# Side-chain substitutions in a minibinder against a Verrucomicrobiales acylphosphatase

The binder covered a patch of acylphosphatase from a Verrucomicrobiales bacterium where a glycine-containing loop runs into a helix bearing a tyrosine. Basic and hydrophobic side chains flanked this patch on both sides. All structures and binding effects described here were inferred by computation, and none was observed experimentally.

Target sequence: MTKRIHVYFSGHVQGIGFRYSVKQLSLEFEVTGWVKNLPDGRVEMVAEGVNSELEAFQSAIPDAGLRRFIHKTDSNWSQGTGEFKGFEIVR

Starting sequence of the 85-residue minibinder: SFKEEVKKVFEVLKGLVGEEKAKEFIKEFLKAVKEKKPGEEEAIAMLQFKALKFIENLLKEKGLKPGDEVFEKKLEDFIKLIKNQ

Structure prediction before any mutation:
Amino acid sequence: MTKRIHVYFSGHVQGIGFRYSVKQLSLEFEVTGWVKNLPDGRVEMVAEGVNSELEAFQSAIPDAGLRRFIHKTDSNWSQGTGEFKGFEIVR
Amino acid sequence: SFKEEVKKVFEVLKGLVGEEKAKEFIKEFLKAVKEKKPGEEEAIAMLQFKALKFIENLLKEKGLKPGDEVFEKKLEDFIKLIKNQ
């Protein structure tokens, strides 16, 4: 029932408030997880929820004013663990 | 660090829109931080988001629209200045 997506965003995704936009967007969905900047310039996200919520959340990210900054998105699906309590910006 | 990022954004904004508007932005941003009490990484991300929105809104007030060549160039220049500091 609970699924997980593990997503990498490439492009001009750091320094522009990407993680904040994603966290604010996450409040509109039943998802938990985190988002962080990677040393290689990408943004990494892990999110858990039911399949339809995760699909809607991931699809909404470019439309939250981020499309122009995203060059590439790599997503992988797996089983969720239920380990997250909210959706946080992390280091 | 958060302090370093605030200083960077202030200096870039001051150069682009003048000291008065840059101070006003920082004042309102710090008020929001005090209310939300975010952790350091969230505060940095929030600053970056709000600074970008501030610039976008000023461009819109001048009659420019997202997608216009001038709008996109000015936004890109702001982003480059932020990254080069």
């Amino acid at each position: 029932m609970t699924k997980r997506i593990h997503v990498y965003f490439s492009g001009h995704v750091q320094g522009i408030g990407f993680r904040y936009s994603v966290k604010q967007l996450s409040l509109e969905f039943e998802v938990t997880g985190w988002v962080k900047n990677l040393p290689d310039g990408r943004v990494e996200m892990v999110a858990e929820g039911v399949n339809s919520e995760l699909e809607a959340f991931q699809s909404a990210i470019p439309d939250a004013g981020l499309r122009r900054f995203i060059h590439k998105t790599d997503s992988n699906w797996s089983q969720g663990t239920g380990e997250f309590k909210g959706f946080e910006i992390v280091r | 660090s958060f302090k370093e990022e605030v200083k960077k954004v202030f200096e870039v904004l001051k150069g682009l829109v003048g000291e008065e508007k840059a101070k006003e932005f920082i004042k309102e941003f710090l008020k929001a931080v005090k209310e939300k009490k975010p952790g350091e990484e969230e505060a940095i991300a929030m600053l970056q988001f709000k600074a970008l929105k501030f610039i976008e809104n000023l461009l819109k007030e001048k009659g420019l629209k997202p997608g216009d060549e001038v709008f996109e160039k000015k936004l890109e220049d702001f982003i480059k200045l932020i990254k080069n500091q």

The binder's third helix lay across target Ile16, Arg19 and Tyr20, and its fourth helix reached target Arg68 and Phe69. Each candidate was compared with the parent sequence, the best design at that point. Residues below belong to the binder unless assigned to the target.

## 1. Ala45 to Ser

Ala45, in the third helix, rested against target Arg19 and Tyr20 and was changed to Ser. The candidate's affinity was estimated to be higher than that of the parent sequence, and Ser45 was carried forward. Serine kept the packing and hydrogen-bonded to the backbone of target Tyr20, probably satisfying a polar group with little added bulk.

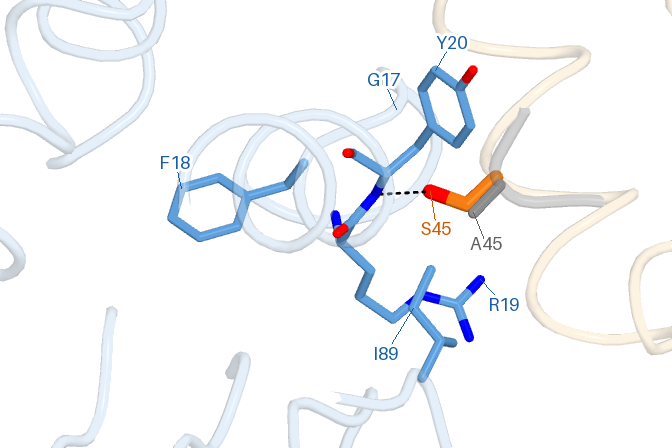
Ala45 to Ser, with the old side chain in gray, the new one in orange and target residues, including Arg19 and Tyr20, in blue. These views use one predicted model apiece and draw its polar contacts as dashes; the text counts only contacts that most of the models share.

## 2. Glu41 to Trp, Glu42 to Arg, Leu52 to Tyr

In the third helix, Glu41 and Glu42 formed salt bridges with target Arg19 and Lys23, respectively, and Leu52 touched target Phe69. Under these substitutions, predicted affinity fell sharply. No reliable binding arrangement emerged. Losing acidic partners for basic target residues was a plausible cause, although the larger rings may also have interfered.

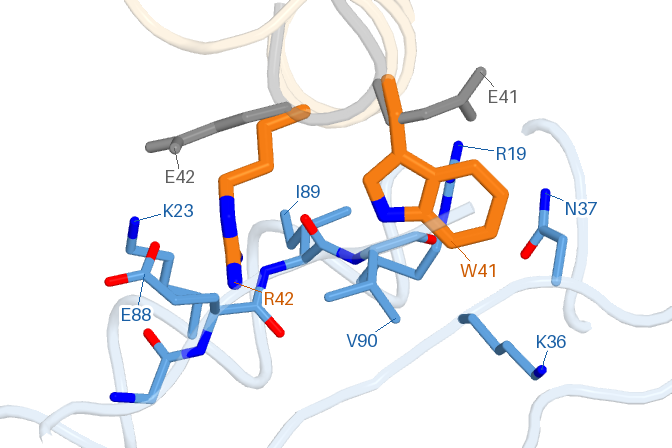
Glu41 to Trp and Glu42 to Arg, superimposed on the parent's pose near target Arg19, Lys23 and Ile89.

## 3. Met46 to Leu

Met46 lay against target Tyr20. Of the parent sequence and the Leu46 candidate, the better predicted binder was by far the parent. The candidate could not be placed on the target with confidence. Both side chains are hydrophobic, so methionine's flexible, unbranched shape may have mattered.

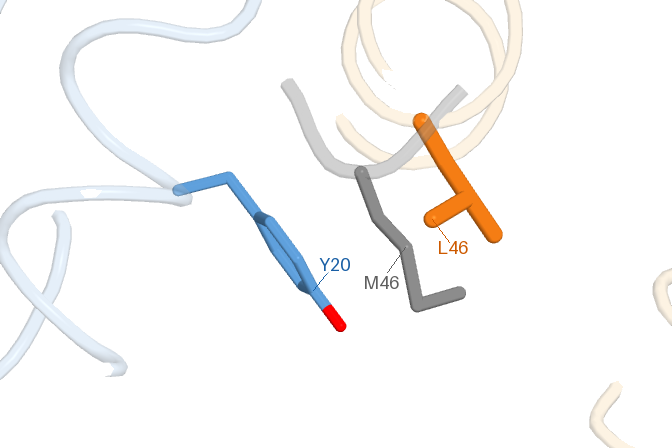
Met46 to Leu beside target Tyr20.

## 4. Glu41 to Gln, Ser45 to His, Leu52 to Tyr

Glu41 paired with target Arg19, Ser45 bonded to the backbone of target Tyr20, and Leu52 met target Phe69. The candidate was expected to bind much more weakly than the parent sequence. Its position on the target was uncertain. Histidine may have crowded the serine site, but its effect was inseparable from the other substitutions.

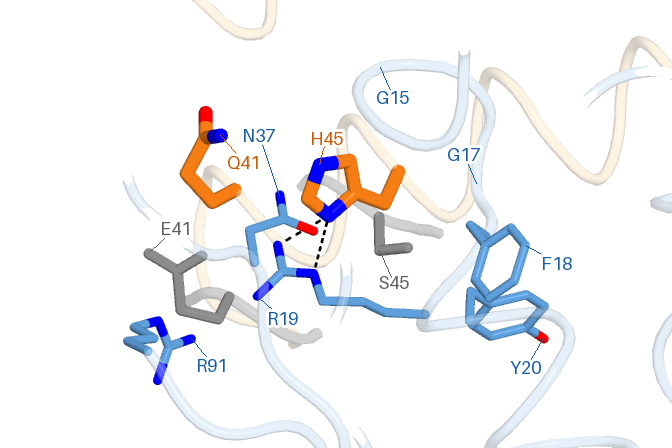
Ser45 to His and Glu41 to Gln, with target Arg19, Tyr20 and Arg91.

## 5. Glu5 to Lys, Ser45 to Ala, Asp68 to Glu

Ser45 engaged target Arg19 and Tyr20, whereas Glu5 in the first helix and Asp68 in a loop had no lasting target contact. Swapping in the new residues left a far weaker predicted binder. Ala45 touched only target Tyr20 and lacked the hydrogen bond. That loss probably contributed, although indirect effects of the other substitutions could not be excluded.

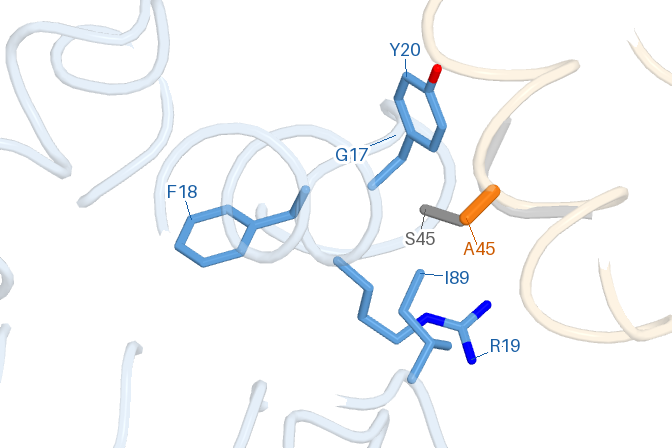
Ser45 to Ala near target Arg19 and Tyr20.

## 6. Glu41 to Gln, Gln48 to Asn, Phe49 to Ile

Along the third helix, Glu41 contacted target Arg19 and Arg91, Gln48 target Gly15 and Ile16, and Phe49 target Tyr20. The candidate's affinity was estimated to be far below that of the parent sequence. The binder shifted, bringing Gln41 to target Tyr20 and Ile49 to target Gly65 and Leu66, while Asn48 retained target Ile16. The salt bridges to target Arg19 and Lys23 disappeared, suggesting that they had helped position the helix.

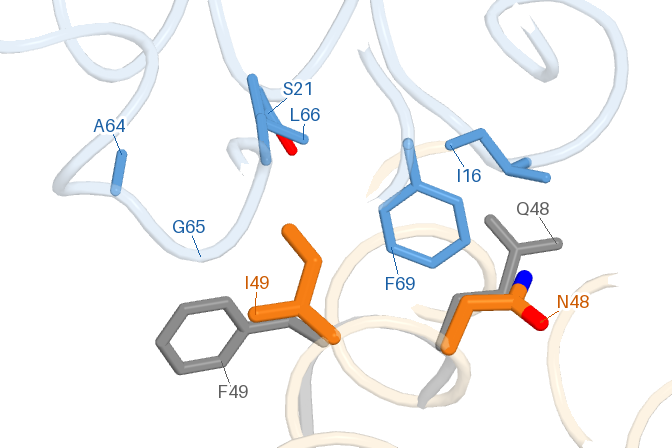
Phe49 to Ile and Gln48 to Asn near target Ile16, Gly65 and Leu66, with the parent superimposed on the new pose.

## 7. Ile44 to Gln

Ile44, in the third helix, only grazed target Arg19. With Gln in its place, computed affinity went down. Gln44 made no persistent target contact, and although Gln48 gained a hydrogen bond to the backbone of target Gly17, Leu52 lost target Phe69. Isoleucine may have supported the interface indirectly.

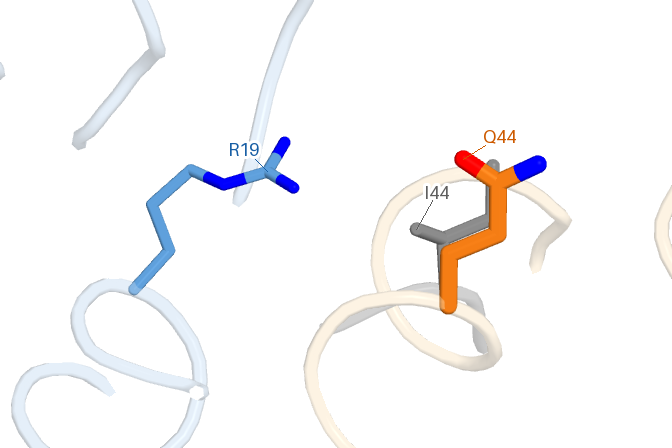
Ile44 to Gln beside target Arg19.

## 8. Ala32 to Glu, Gln48 to Glu, Phe49 to His

Ala32, in the second helix, had no regular target contact, while Gln48 lay on target Gly15 and Ile16 and Phe49 on target Tyr20. Of parent and candidate, the better predicted binder was the candidate, and all three substitutions were retained.

Glu48 and His49 preserved the packing and added hydrogen bonds to the backbone of target Gly17 and to target Ser21, respectively. Glu32 brushed target Tyr20, which lost its hydrogen bond with binder Lys36. The new polar contacts plausibly helped, since a carboxylate suits exposed backbone amides, but no substitution was tested alone.

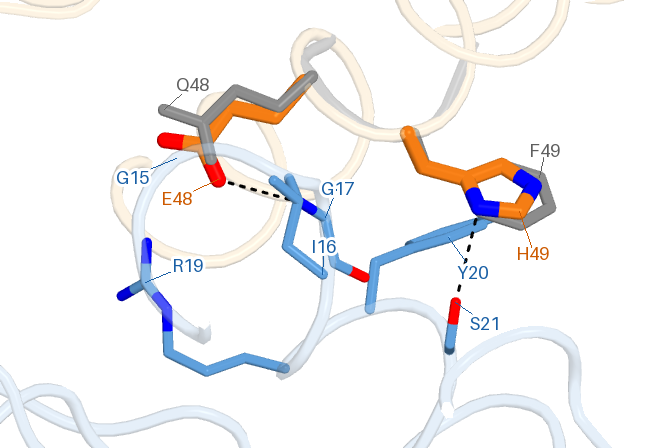
Gln48 to Glu and Phe49 to His, with target Gly15, Ile16, Gly17, Tyr20 and Ser21.

## 9. Glu76 to Met, Ile79 to Val, Leu81 to Lys

In the fourth helix, Glu76 scarcely reached target His12, Ile79 touched target Ile16 and Phe69, and Leu81 had no stable target contact. The candidate was expected to bind more strongly and became the parent sequence.

Met76 settled against target His12 and Phe69, Val79 kept only target Ile16, and Lys81 stayed off the interface. Glu72 also gained packing against target Arg68. Nonpolar coverage of the two rings by methionine was a likely, though not isolated, contribution.

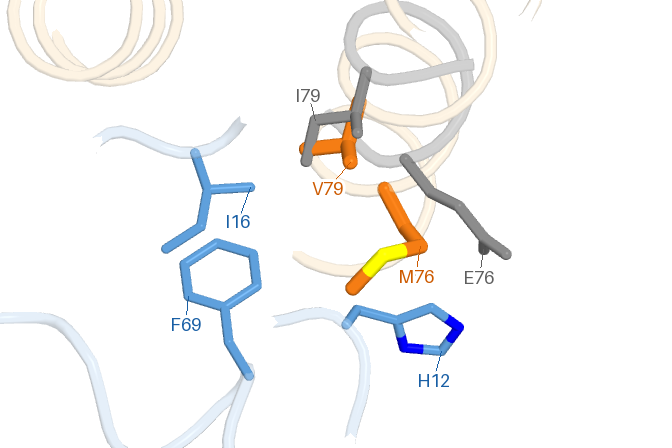
Glu76 to Met and Ile79 to Val near target His12, Ile16 and Phe69.

## 10. Glu41 to Lys, Ser45 to Lys, Lys50 to Thr

Glu41 and Ser45 both adjoined target Arg19, and Lys50 lightly touched target Tyr20. Introducing these substitutions left a much weaker predicted binder. No dependable complex was obtained. Lysines near the target arginine would presumably be repelled, and position 45 may have lacked room for one.

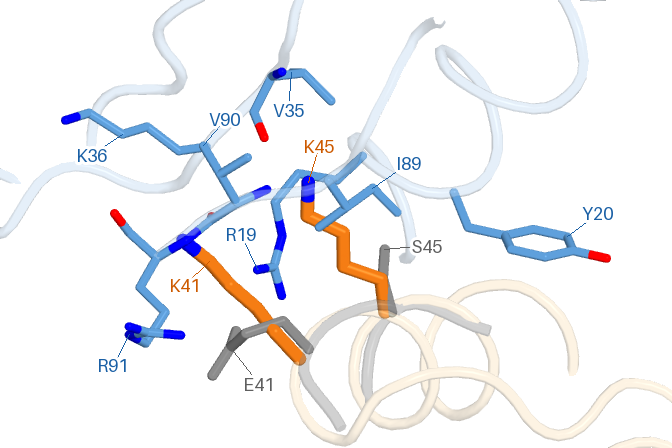
Ser45 to Lys and Glu41 to Lys, overlaid on the parent's pose near target Arg19, Tyr20 and Arg91.

## 11. Ser45 to Thr, His49 to Phe, Met76 to Glu

Ser45 and His49 hydrogen-bonded to target Tyr20 and Ser21, respectively, and Met76 covered target His12 and Phe69. Affinity was estimated to be lower than that of the parent sequence. Thr45 kept the backbone bond and reached target Ile89, and Phe49 lay against target Gly17, Tyr20 and Ser21. However, Glu76 disengaged, and target Arg68 lost its salt bridge with binder Glu56 and its packing with binder Glu72. These losses may have outweighed the added packing.

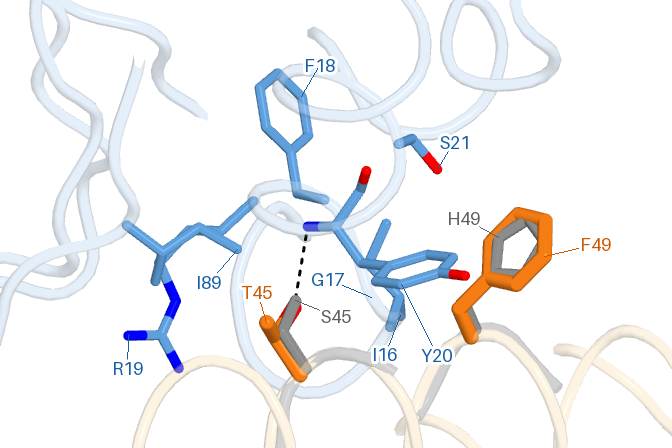
Ser45 to Thr and His49 to Phe, with target Arg19, Tyr20, Ser21 and Ile89.

## 12. His49 to Phe, Ile55 to Val, Pro66 to Glu

His49 contacted target Tyr20 and Ser21, Ile55 had no consistent target contact, and the loop residue Pro66 skimmed target Arg68. Under these substitutions, predicted affinity held steady, and the parent sequence was kept. Phe49 touched the same residues without the hydrogen bond, Val55 remained unengaged, and Glu66 formed a salt bridge with target Arg68. Either the loss and gain offset each other, or neither mattered much.

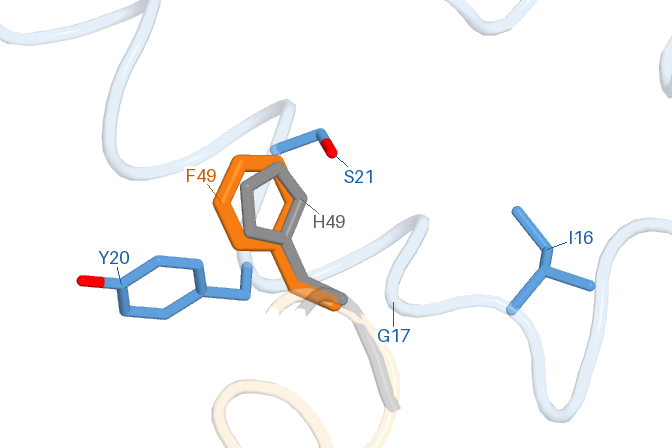
His49 to Phe beside target Tyr20 and Ser21.

## 13. Glu20 to Lys, His49 to Phe, Leu52 to Val

Glu20, in the second helix, lay outside the interface, His49 bonded to target Ser21, and Leu52 met target Phe69. Neither parent nor candidate was clearly the better predicted binder, so the parent remained. Phe49 rested on target Tyr20, Val52 touched target Ile16, and Glu40 gained a salt bridge with target Arg91. The histidine's hydrogen bond appeared dispensable in this combination.

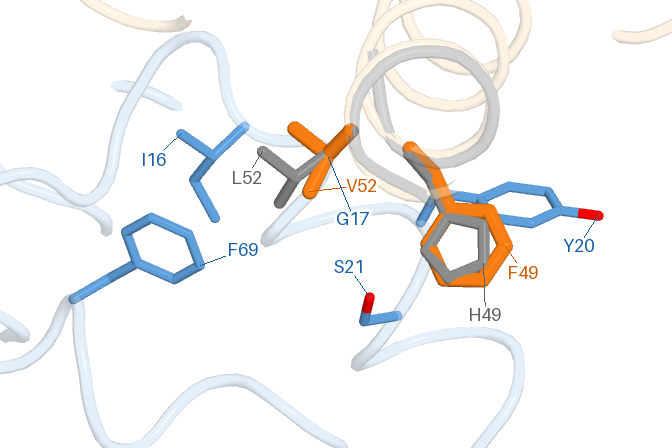
His49 to Phe and Leu52 to Val, with target Ile16, Tyr20 and Phe69.

## 14. Ser45 to Gln

Ser45 sat against target Arg19 and Tyr20, bonding to the latter's backbone. The Gln45 candidate was expected to bind far more weakly than the parent sequence. Glutamine bonded instead to the backbone of target Arg19 and reached target Ile89, while Glu42 lost its packing against target Lys23 and Ile89. The longer side chain probably disturbed the close fit of the helix.

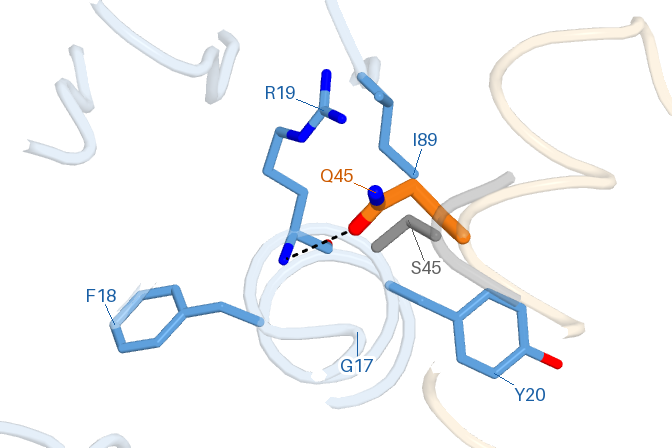
Ser45 to Gln among target Arg19, Tyr20 and Ile89.

## 15. Glu41 to Asp, Ile44 to Lys, Ser45 to Asp

All three original residues bordered target Arg19, and Glu41 also touched target Arg91. The substitutions left a far poorer predicted binder. Asp41 kept the salt bridge but lost target Arg91, and Lys44 made no lasting contact. Asp45 paired with target Arg19 and bonded to the backbone of target Phe18, Arg19 and Tyr20. These contacts did not explain the decline, although burying a carboxylate can cost more than its new bonds repay.

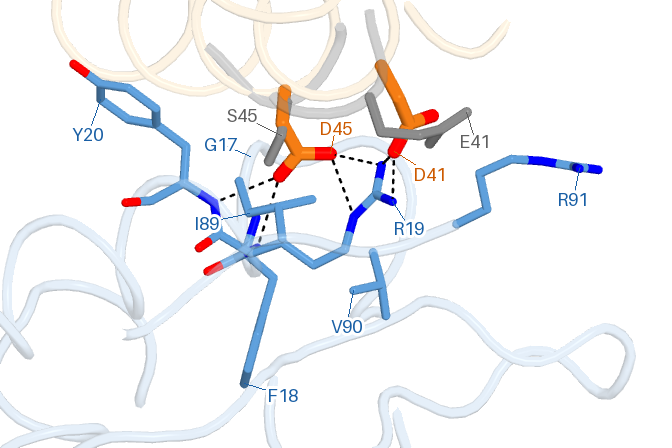
Ser45 to Asp and Glu41 to Asp, with target Phe18, Arg19, Tyr20 and Arg91.

## 16. Ser45 to Asp, His49 to Tyr, Ala51 to Val

Ser45 and His49 both lay against target Tyr20, whereas Ala51 had no sustained target contact. The candidate's affinity was estimated to be much lower than that of the parent sequence. Asp45 again bonded to the target backbone and paired with target Arg19. Tyr49 touched target Tyr20 and Ser21 without a hydrogen bond, and Val51 stayed off the interface. The repeated decline cast suspicion on aspartate without isolating it.

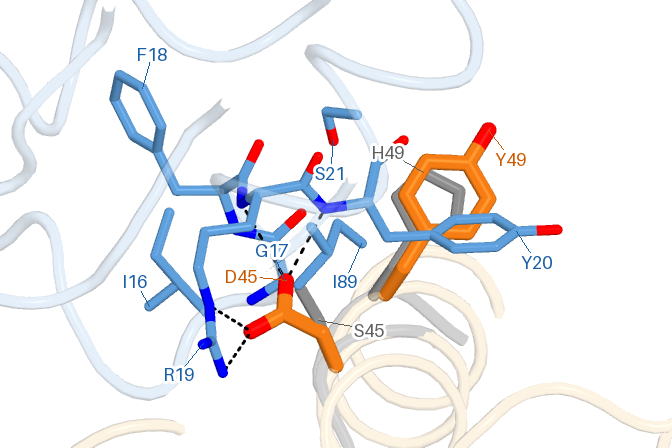
Ser45 to Asp and His49 to Tyr near target Arg19, Tyr20 and Ser21.

## 17. Phe2 to Leu, Met76 to Phe, Val79 to Ile

Phe2, in the first helix, was outside the interface, Met76 covered target His12 and Phe69, and Val79 touched target Ile16. Under these substitutions, computed affinity was essentially unchanged, and the parent sequence was kept. Phe76 covered the same rings, and Ile79 added contact with target Phe69. This region appeared to accept more than one hydrophobic shape.

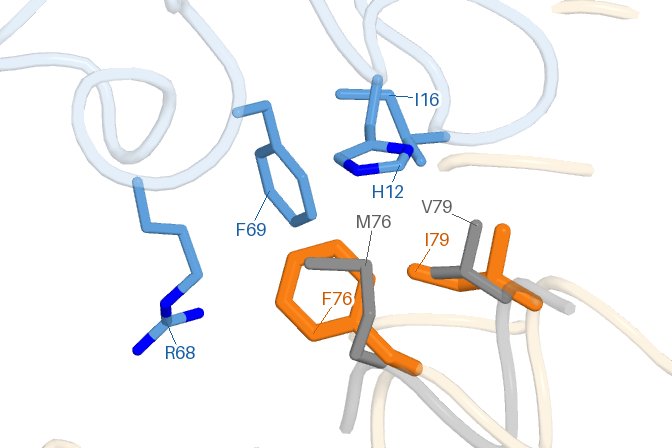
Met76 to Phe and Val79 to Ile, with target His12, Ile16 and Phe69.

## The resulting design and the target's preferences

Candidate 9 was the best design overall and was predicted to bind far better than the starting sequence, with a confidently modelled interface. It carried Ala32 to Glu, Ala45 to Ser, Gln48 to Glu, Phe49 to His, Glu76 to Met, Ile79 to Val and Leu81 to Lys.

Final sequence: SFKEEVKKVFEVLKGLVGEEKAKEFIKEFLKEVKEKKPGEEEAISMLEHKALKFIENLLKEKGLKPGDEVFEKKLMDFVKKIKNQ

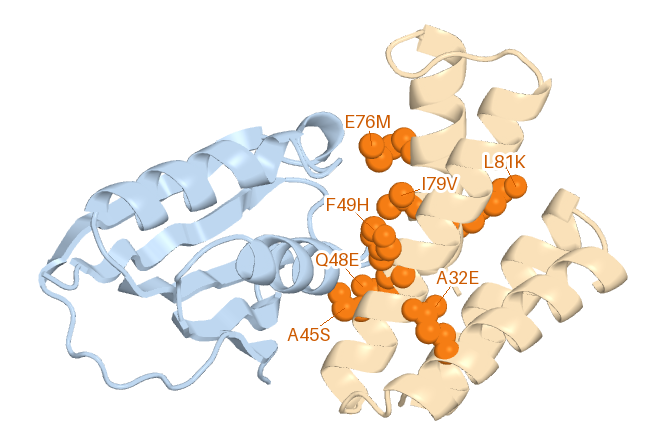
The final complex, with the target in pale blue, the binder in pale orange and side chains that differ from the start as orange spheres.

The predictions favored a small, neutral hydrogen-bonding residue, serine, at binder position 45, against the backbone of target Tyr20. Single substitutions also supported keeping Met46 and Ile44. Evidence from combined substitutions favored glutamates at 41 and 42 facing target Arg19 and Lys23, glutamate at 48 by the backbone of target Gly17, and His or Phe at 49. Hydrophobic residues at 52, 76 and 79 suited target His12, Ile16 and Phe69, with some latitude in shape, while Glu56, Glu72 and Leu75 engaged target Arg68.

The predictions disfavored large or charged residues at 45, leucine at 46, and combinations that removed the acidic partners of target Arg19 and Lys23 or returned glutamate to 76. Extra hydrogen bonds and salt bridges did not by themselves ensure stronger predicted binding.